User: The target is a flavoprotein domain-containing protein from Streptomyces.

Target sequence: MTPQVLYLIACAAGPTQRDVLPKAEAMLVAPLSCTSLNKWANGIADTLAIGLVSEGVNMGVPVLAMPYFNQAQGRQPAVPRSVADLRAQNVKYLDGPAGYELHPPKQGAPAAFPWERALRALEEVVSG

Starting minibinder: QYPPLVLDVERPDDDDDDDDGRGRRRRIRVIMDGPGAARAVLARTFAVAYARRFYGRDPSDPLVRAFVDALRRLV

Folding the sequences together gives this model.
Amino acid sequence: MTPQVLYLIACAAGPTQRDVLPKAEAMLVAPLSCTSLNKWANGIADTLAIGLVSEGVNMGVPVLAMPYFNQAQGRQPAVPRSVADLRAQNVKYLDGPAGYELHPPKQGAPAAFPWERALRALEEVVSG
Amino acid sequence: QYPPLVLDVERPDDDDDDDDGRGRRRRIRVIMDGPGAARAVLARTFAVAYARRFYGRDPSDPLVRAFVDALRRLV
């Protein structure tokens, strides 16, 4: 175990570093908000998060996304269309029993976010 | 109105070679697109889950605690 690995893990990109980030082997967007899901599917890359993942998809980088929003947000008609659009771009959208099951309004539990499911899916992508 | 948290993490490597392969490190980019209030909890639980899955270490390990502490500074 090297200290360099832990140091690199702790270096998050700041605003001045986003244009010089090295190529990633894989990207995981987790949590993914409902707003960002819809913007992403519609090509509205107006935040760093959407800009990075949109660029990654276009460069052929494996991209996974795990949603985190409530069931009322999930019932909006744009969500299933956005999910279908992301899947058509080979984004692995991690919902359902193997991903995140949307929670009822006001019943979100961030401490119970299923990181193990997300990391399992991520490991499968980078191991294959 | 929180900026996204962008984390670059690396898989553990049995080989300590530091030739020109640093650009070939297995960089996984994790982007946390959510409200700042939940971010600290999500970062901590991510760090614990990541260390367990990829390093085989649990939260009692000093390296895991150091990892959690480093991520807490990124709010």

Advisor: Every structure and outcome here is a model's prediction, with no binding measurements behind it.

User: What does F67M do in the binder's second helix?

Advisor: By the model, this mutant is about as likely to bind as the start, which remains the running best. Methionine takes over the ring's contact with target Leu6, while binder Val6 and Leu74 lose touch with target Leu48 and Ala10, respectively.

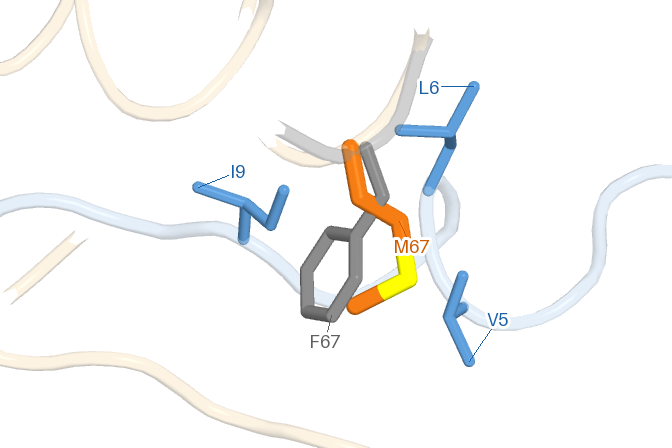
F67M beside target Val5, Leu6 and Ile9, with the old side chain gray, the new one orange and target residues blue. Only one of the repeated predictions is pictured each time, with dashes for its possible hydrogen bonds; the text goes by what most predictions agree on, which may be fewer bonds.

User: And F54I, in the first helix?

Advisor: The model finds it less likely to bind. Binder Phe54 lies against target Leu119 and Glu123, whereas isoleucine reaches only Glu123. The shorter, branched side chain probably covers this target helix less well, so phenylalanine stays.

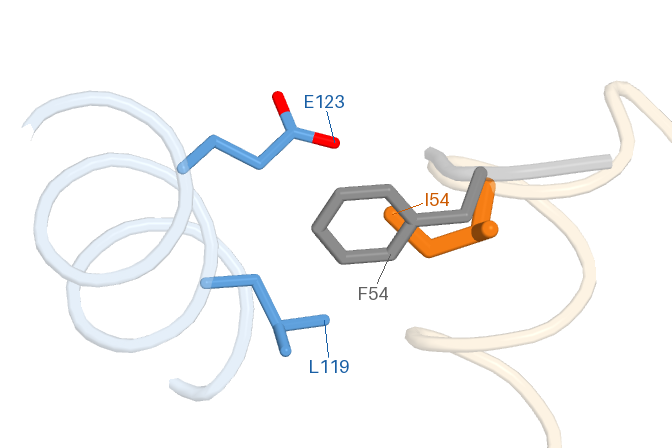
F54I with target Leu119 and Glu123.

User: What about L42Y/F67L, one substitution in each helix?

Advisor: The predicted chance of binding hardly moves, and neither is kept. Binder Tyr42 retains leucine's neighbours, target Pro31, Pro110, Phe113 and Trp115, but loses the backbone hydrogen bond to Trp115. Binder Leu67 meets target Leu8 as well as Leu6. Gains and losses may cancel.

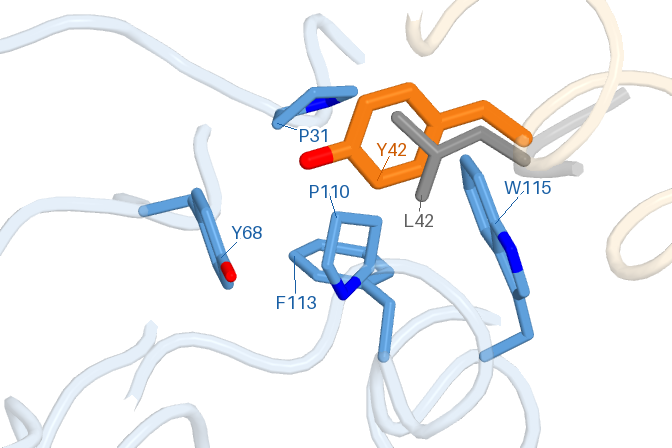
L42Y among target Pro31, Tyr68, Pro110, Phe113 and Trp115.

User: How does E10V fare on the first strand?

Advisor: Binding is no more or less likely, by the model. Binder Glu10 only grazes target Val5, and valine only grazes target Tyr7, so little contact is at stake in this pose. Glutamate stays.

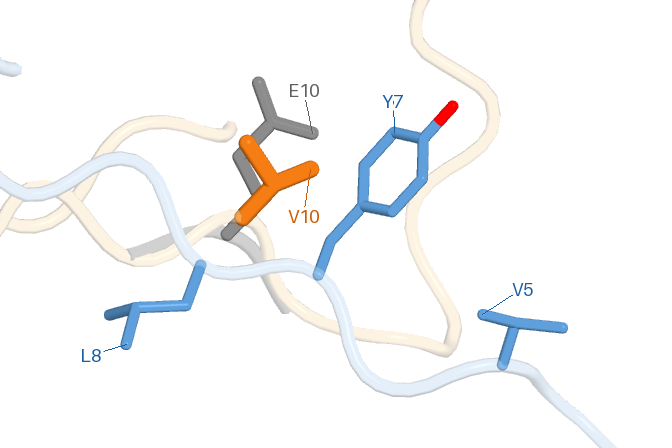
E10V near target Val5, Tyr7 and Leu8.

User: What happens with L42I/F67T?

Advisor: The model rates it about as likely to bind as the running best, still the starting design. Binder Ile42 preserves leucine's contacts and adds target Tyr68, and binder Thr67 still meets target Leu6. Position 67 does not seem to need a ring in this design.

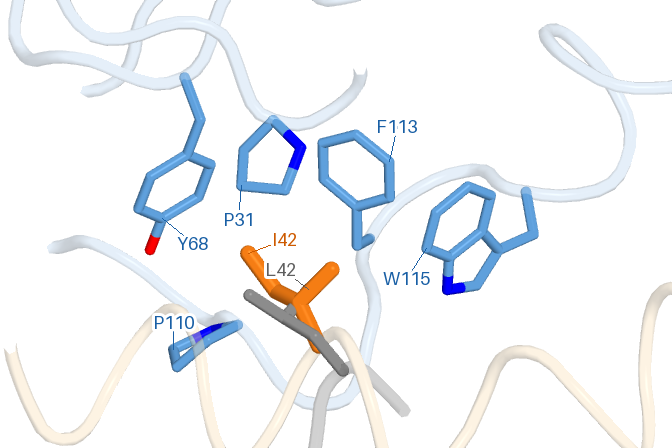
L42I among target Pro31, Tyr68, Pro110, Phe113 and Trp115.

User: And L63E, in the second helix?

Advisor: This mutant is less likely to bind, by the model, and is set aside. Binder Leu63 merely brushes target Leu6, while glutamate rests against target Pro3. Binder Tyr50 and Tyr55 also gain contacts, so the interface offers no clear explanation for the decline.

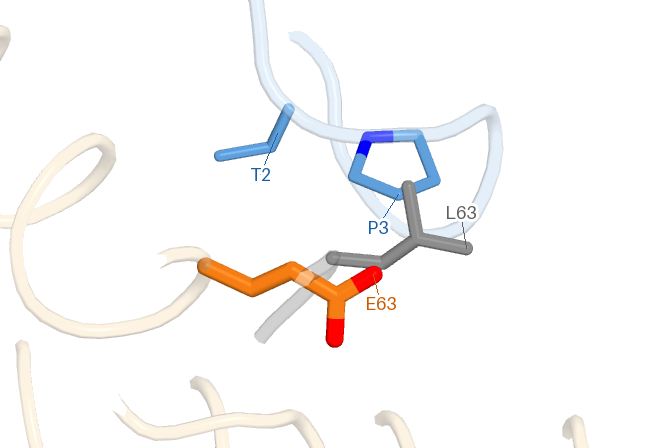
L63E near target Thr2 and Pro3, with the old binder laid onto the new pose.

User: What does R29P/L74M do to the second strand and second helix?

Advisor: Binding becomes less likely in the model, and both are dropped. Binder Arg29 pairs its backbone with target Ala26 and Leu28 and hydrogen-bonds to the backbone of Pro22. Proline, which has no amide hydrogen to donate, keeps only the Leu28 bond, and the pose shifts. Binder residue 74 trades target Ala10 for Leu8. Disturbed strand pairing is a plausible cause, though the substitutions are not tested separately.

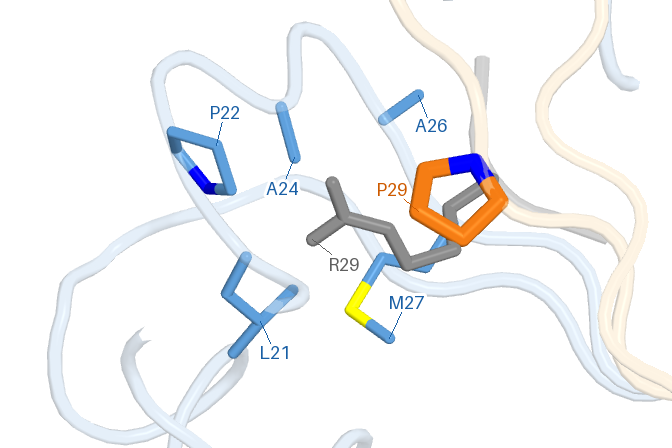
R29P beside target Leu21, Pro22, Ala24, Ala26 and Met27.

User: What about V30L, on the second strand?

Advisor: The model makes this mutant more likely to bind, and it becomes the running best. Binder Val30 scarcely reaches target Leu28, but leucine settles against both Leu28 and Trp115. Its extra length probably fills a hydrophobic space between them. Binder Phe54 also gains target Leu122, although binder Ile31 and Met32 give up target Leu52 and Pro31.

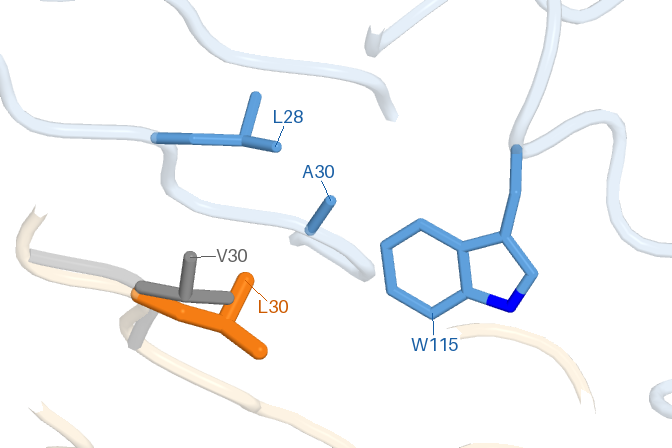
V30L with target Leu28, Ala30 and Trp115.

User: And L71F, in the second helix?

Advisor: It is far less likely to bind than the V30L design, by the model, so leucine stays. Either side chain contacts target Leu8, and the only loss is between binder Phe54 and target Leu122. The ring may be too bulky here, but the contacts do not account for so large a drop.

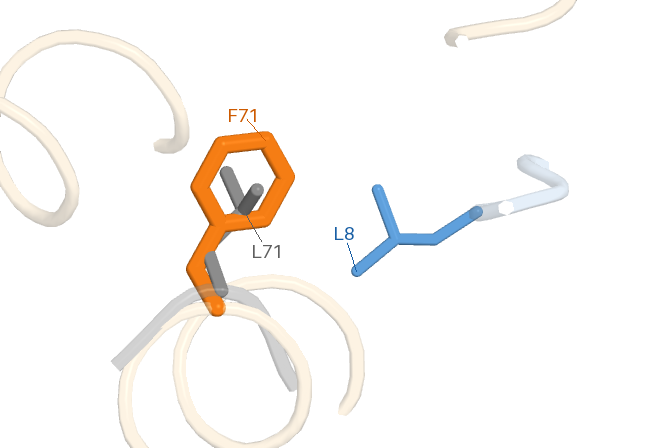
L71F beside target Leu8.

User: How does L42N/T45R fare in the first helix?

Advisor: Binding is predicted to be more likely, and both substitutions join V30L in the running best. Binder Thr45 hydrogen-bonds to target Trp115, whereas arginine lies against Trp115 and Ala111 and bonds to the backbone of Ala111 and Phe113. Its long, hydrogen-donating side chain suits a loop's exposed carbonyls. Binder Asn42 keeps target Pro31 and Trp115 as neighbours but lets go of Pro110 and Phe113. The new loop bonds may outweigh that loss, though the credit belongs to the pair.

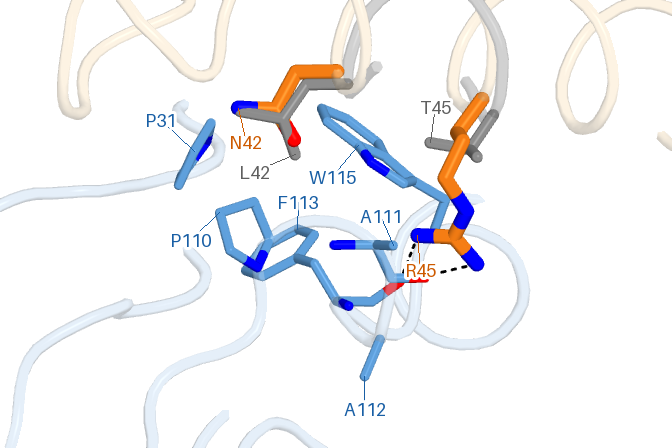
L42N/T45R with target Pro31, Pro110, Ala111, Phe113 and Trp115.

User: What happens with D8G/V9F, on the first strand?

Advisor: The model judges it much less likely to bind, and neither is kept. In the running best, binder Asp8 touches target Ile9 and pairs with its backbone. Gly8 loses that pairing, and binder Phe9, like valine, only skims the target. Flexible glycine could loosen the strand, or the larger ring could displace it.

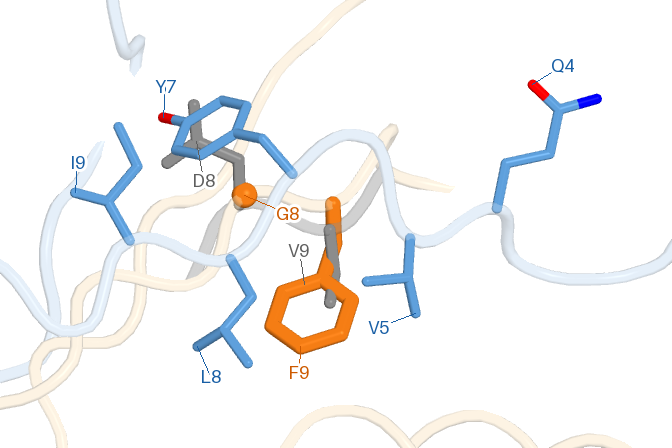
D8G/V9F along target Gln4, Val5, Tyr7, Leu8 and Ile9.

User: And E10Q?

Advisor: The modelled likelihood of binding is essentially unchanged, so the running best stands. Binder Glu10 now lies against target Tyr7 and pairs with its backbone, while glutamine has only a glancing contact with target Gln4. The pairing at this end of the strand appears dispensable.

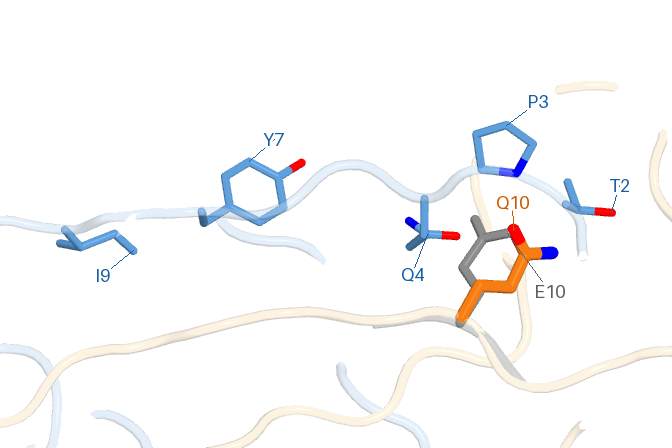
E10Q near target Thr2, Pro3, Gln4, Tyr7 and Ile9.

User: What about I28V/N42Q?

Advisor: That pair leaves the design less likely to bind, by the model, and is not carried forward. On the binder's second strand, Val28 still meets target Leu122. Binder Gln42 hydrogen-bonds to target Trp115 and the Pro110 backbone but loses Pro31, and binder Arg26 loses its salt bridge to target Glu25. The added bonds apparently fail to compensate, and either substitution could be responsible.

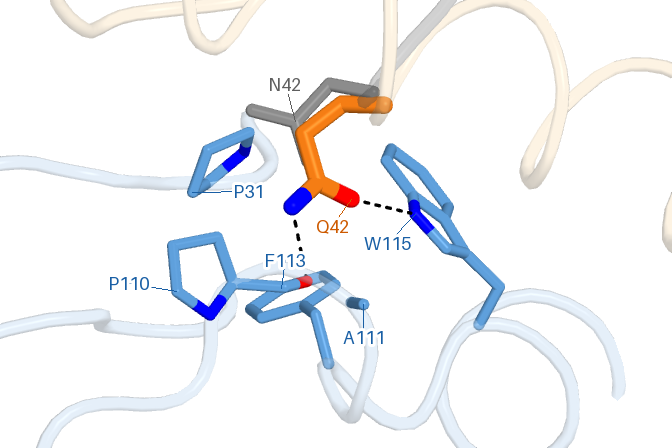
N42Q among target Pro31, Pro110, Ala111, Phe113 and Trp115.

User: What does V9W/F67L do?

Advisor: Predicted binding becomes far less likely, so both are dropped. Binder Trp9 reaches target Leu6 and Leu122, where valine has little contact, but binder Val6 loses target Leu48 and Ala49. Binder Leu67 lacks phenylalanine's hold on target Leu8. Since F67L is tolerated alongside L42Y, and V9F also appears in a steep decline, bulk at position 9 is a suspect, though never tested alone.

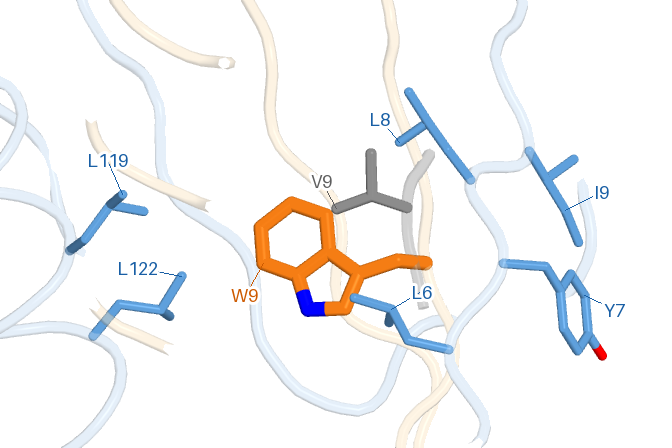
V9W with target Leu6, Tyr7, Leu8, Ile9, Leu119 and Leu122.

User: And D8M?

Advisor: By the model, it is much less likely to bind, and aspartate stays. The binder adopts a different pose, with Met8 against target Val20, Ala24 and Met27 and no longer paired with Ile9. A hydrophobic side chain may favor that other site. Both replacements of Asp8 lose the pairing, suggesting that aspartate helps keep the strand aligned.

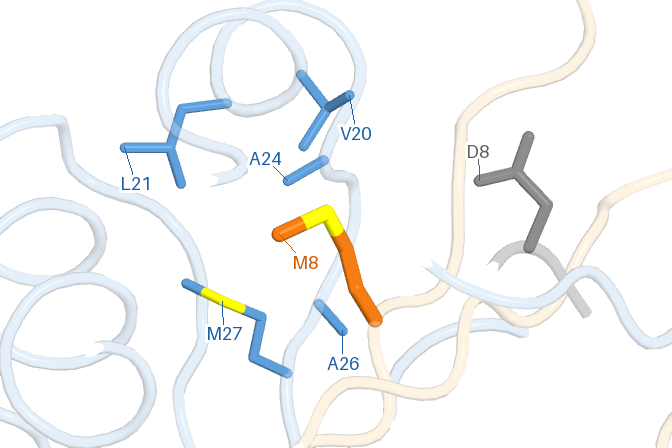
D8M near target Val20, Ala24 and Met27, with the old binder laid onto the new pose.

User: How does Y55L fare in the first helix?

Advisor: It comes out level with the running best in predicted likelihood of binding and is not adopted. Leucine maintains tyrosine's contact with target Leu6, so neither the ring nor its hydroxyl seems essential. Binder Arg26 replaces Arg11 in bonding to the backbone of target Val126.

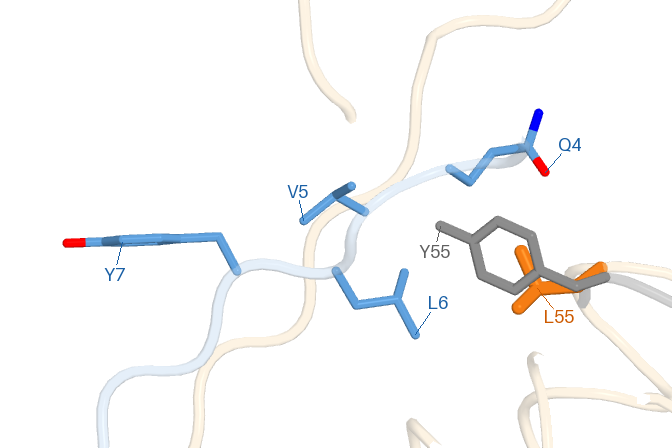
Y55L beside target Gln4, Val5, Leu6 and Tyr7.

User: What happens with L30E/R45I?

Advisor: The mutant is far less likely to bind, by the model, and is discarded. It cannot be placed reliably on the target, so its contacts are unknown. In the earlier pose, binder Glu30 would put a charge against target Leu28 and Trp115, and the Ile45 side chain could not bond to the target loop. Either could be costly.

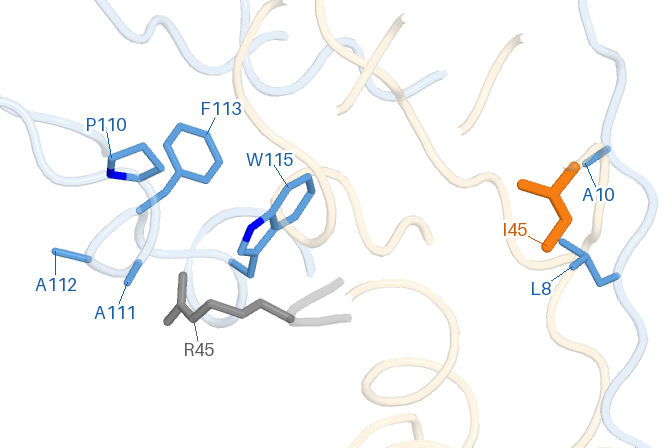
R45I near target Ala111, Phe113 and Trp115, with the mutant laid onto the earlier design's pose.

User: And R27E/M32S, on the second strand?

Advisor: Binding is much less likely in the model, and the running best is unchanged. No trustworthy arrangement emerges, leaving only the old contacts as clues. Binder Arg27 touches target Pro22 and Ala24 and pairs with the backbone of Glu25, whose charge might repel a glutamate. Binder Met32 has little target contact, but serine could weaken the binder's own packing.

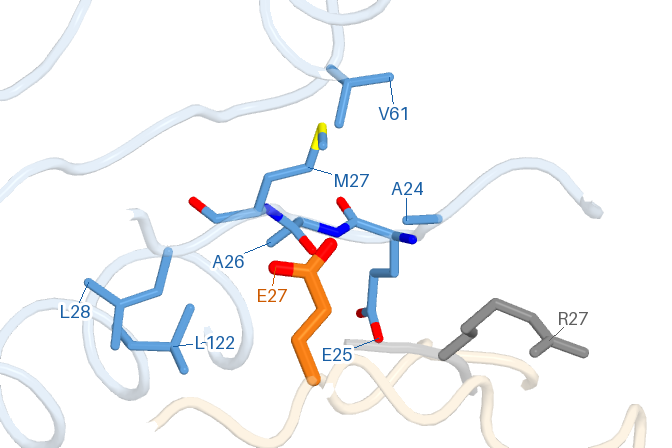
R27E near target Ala24, Glu25 and Ala26, with the mutant laid onto the earlier design's pose.

User: Which design is best overall?

Advisor: The one carrying V30L/L42N/T45R, which the model finds far more likely to bind than the start.

Final sequence: QYPPLVLDVERPDDDDDDDDGRGRRRRIRLIMDGPGAARAVNARRFAVAYARRFYGRDPSDPLVRAFVDALRRLV

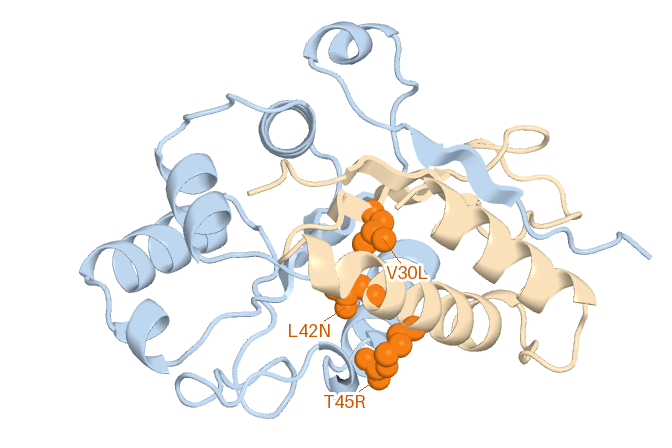
The final complex, with the target pale blue, the binder pale orange and the V30L/L42N/T45R side chains as orange spheres.

User: What does this target want from a binder?

Advisor: The predictions favor backbone pairing along both binder strands. Binder Val6 and Asp8 pair with target Cys11 and Ile9, while binder Arg27, Arg29, Ile31 and Asp33 follow the target from Glu25 to Pro31.

Around target Trp115, they favor a hydrophobic side chain of leucine's reach at binder position 30, and the small polar Asn42 together with Arg45, a long donor to the target's loop backbone. Along the target helix, an aromatic residue at binder position 54 fares better than isoleucine, and binder Arg53 forms salt bridges with target Glu116 and Glu123. Binder position 71 prefers leucine to phenylalanine against target Leu8.

Binder positions 10 and 55 tolerate the substitutions tried, as does 67 in the starting design. The predictions argue against methionine at 8 and glutamate at 63. With less certainty, because these come from paired substitutions, they also discourage glycine or proline in the strands, large rings at 9, and negative charge at 27 or 30.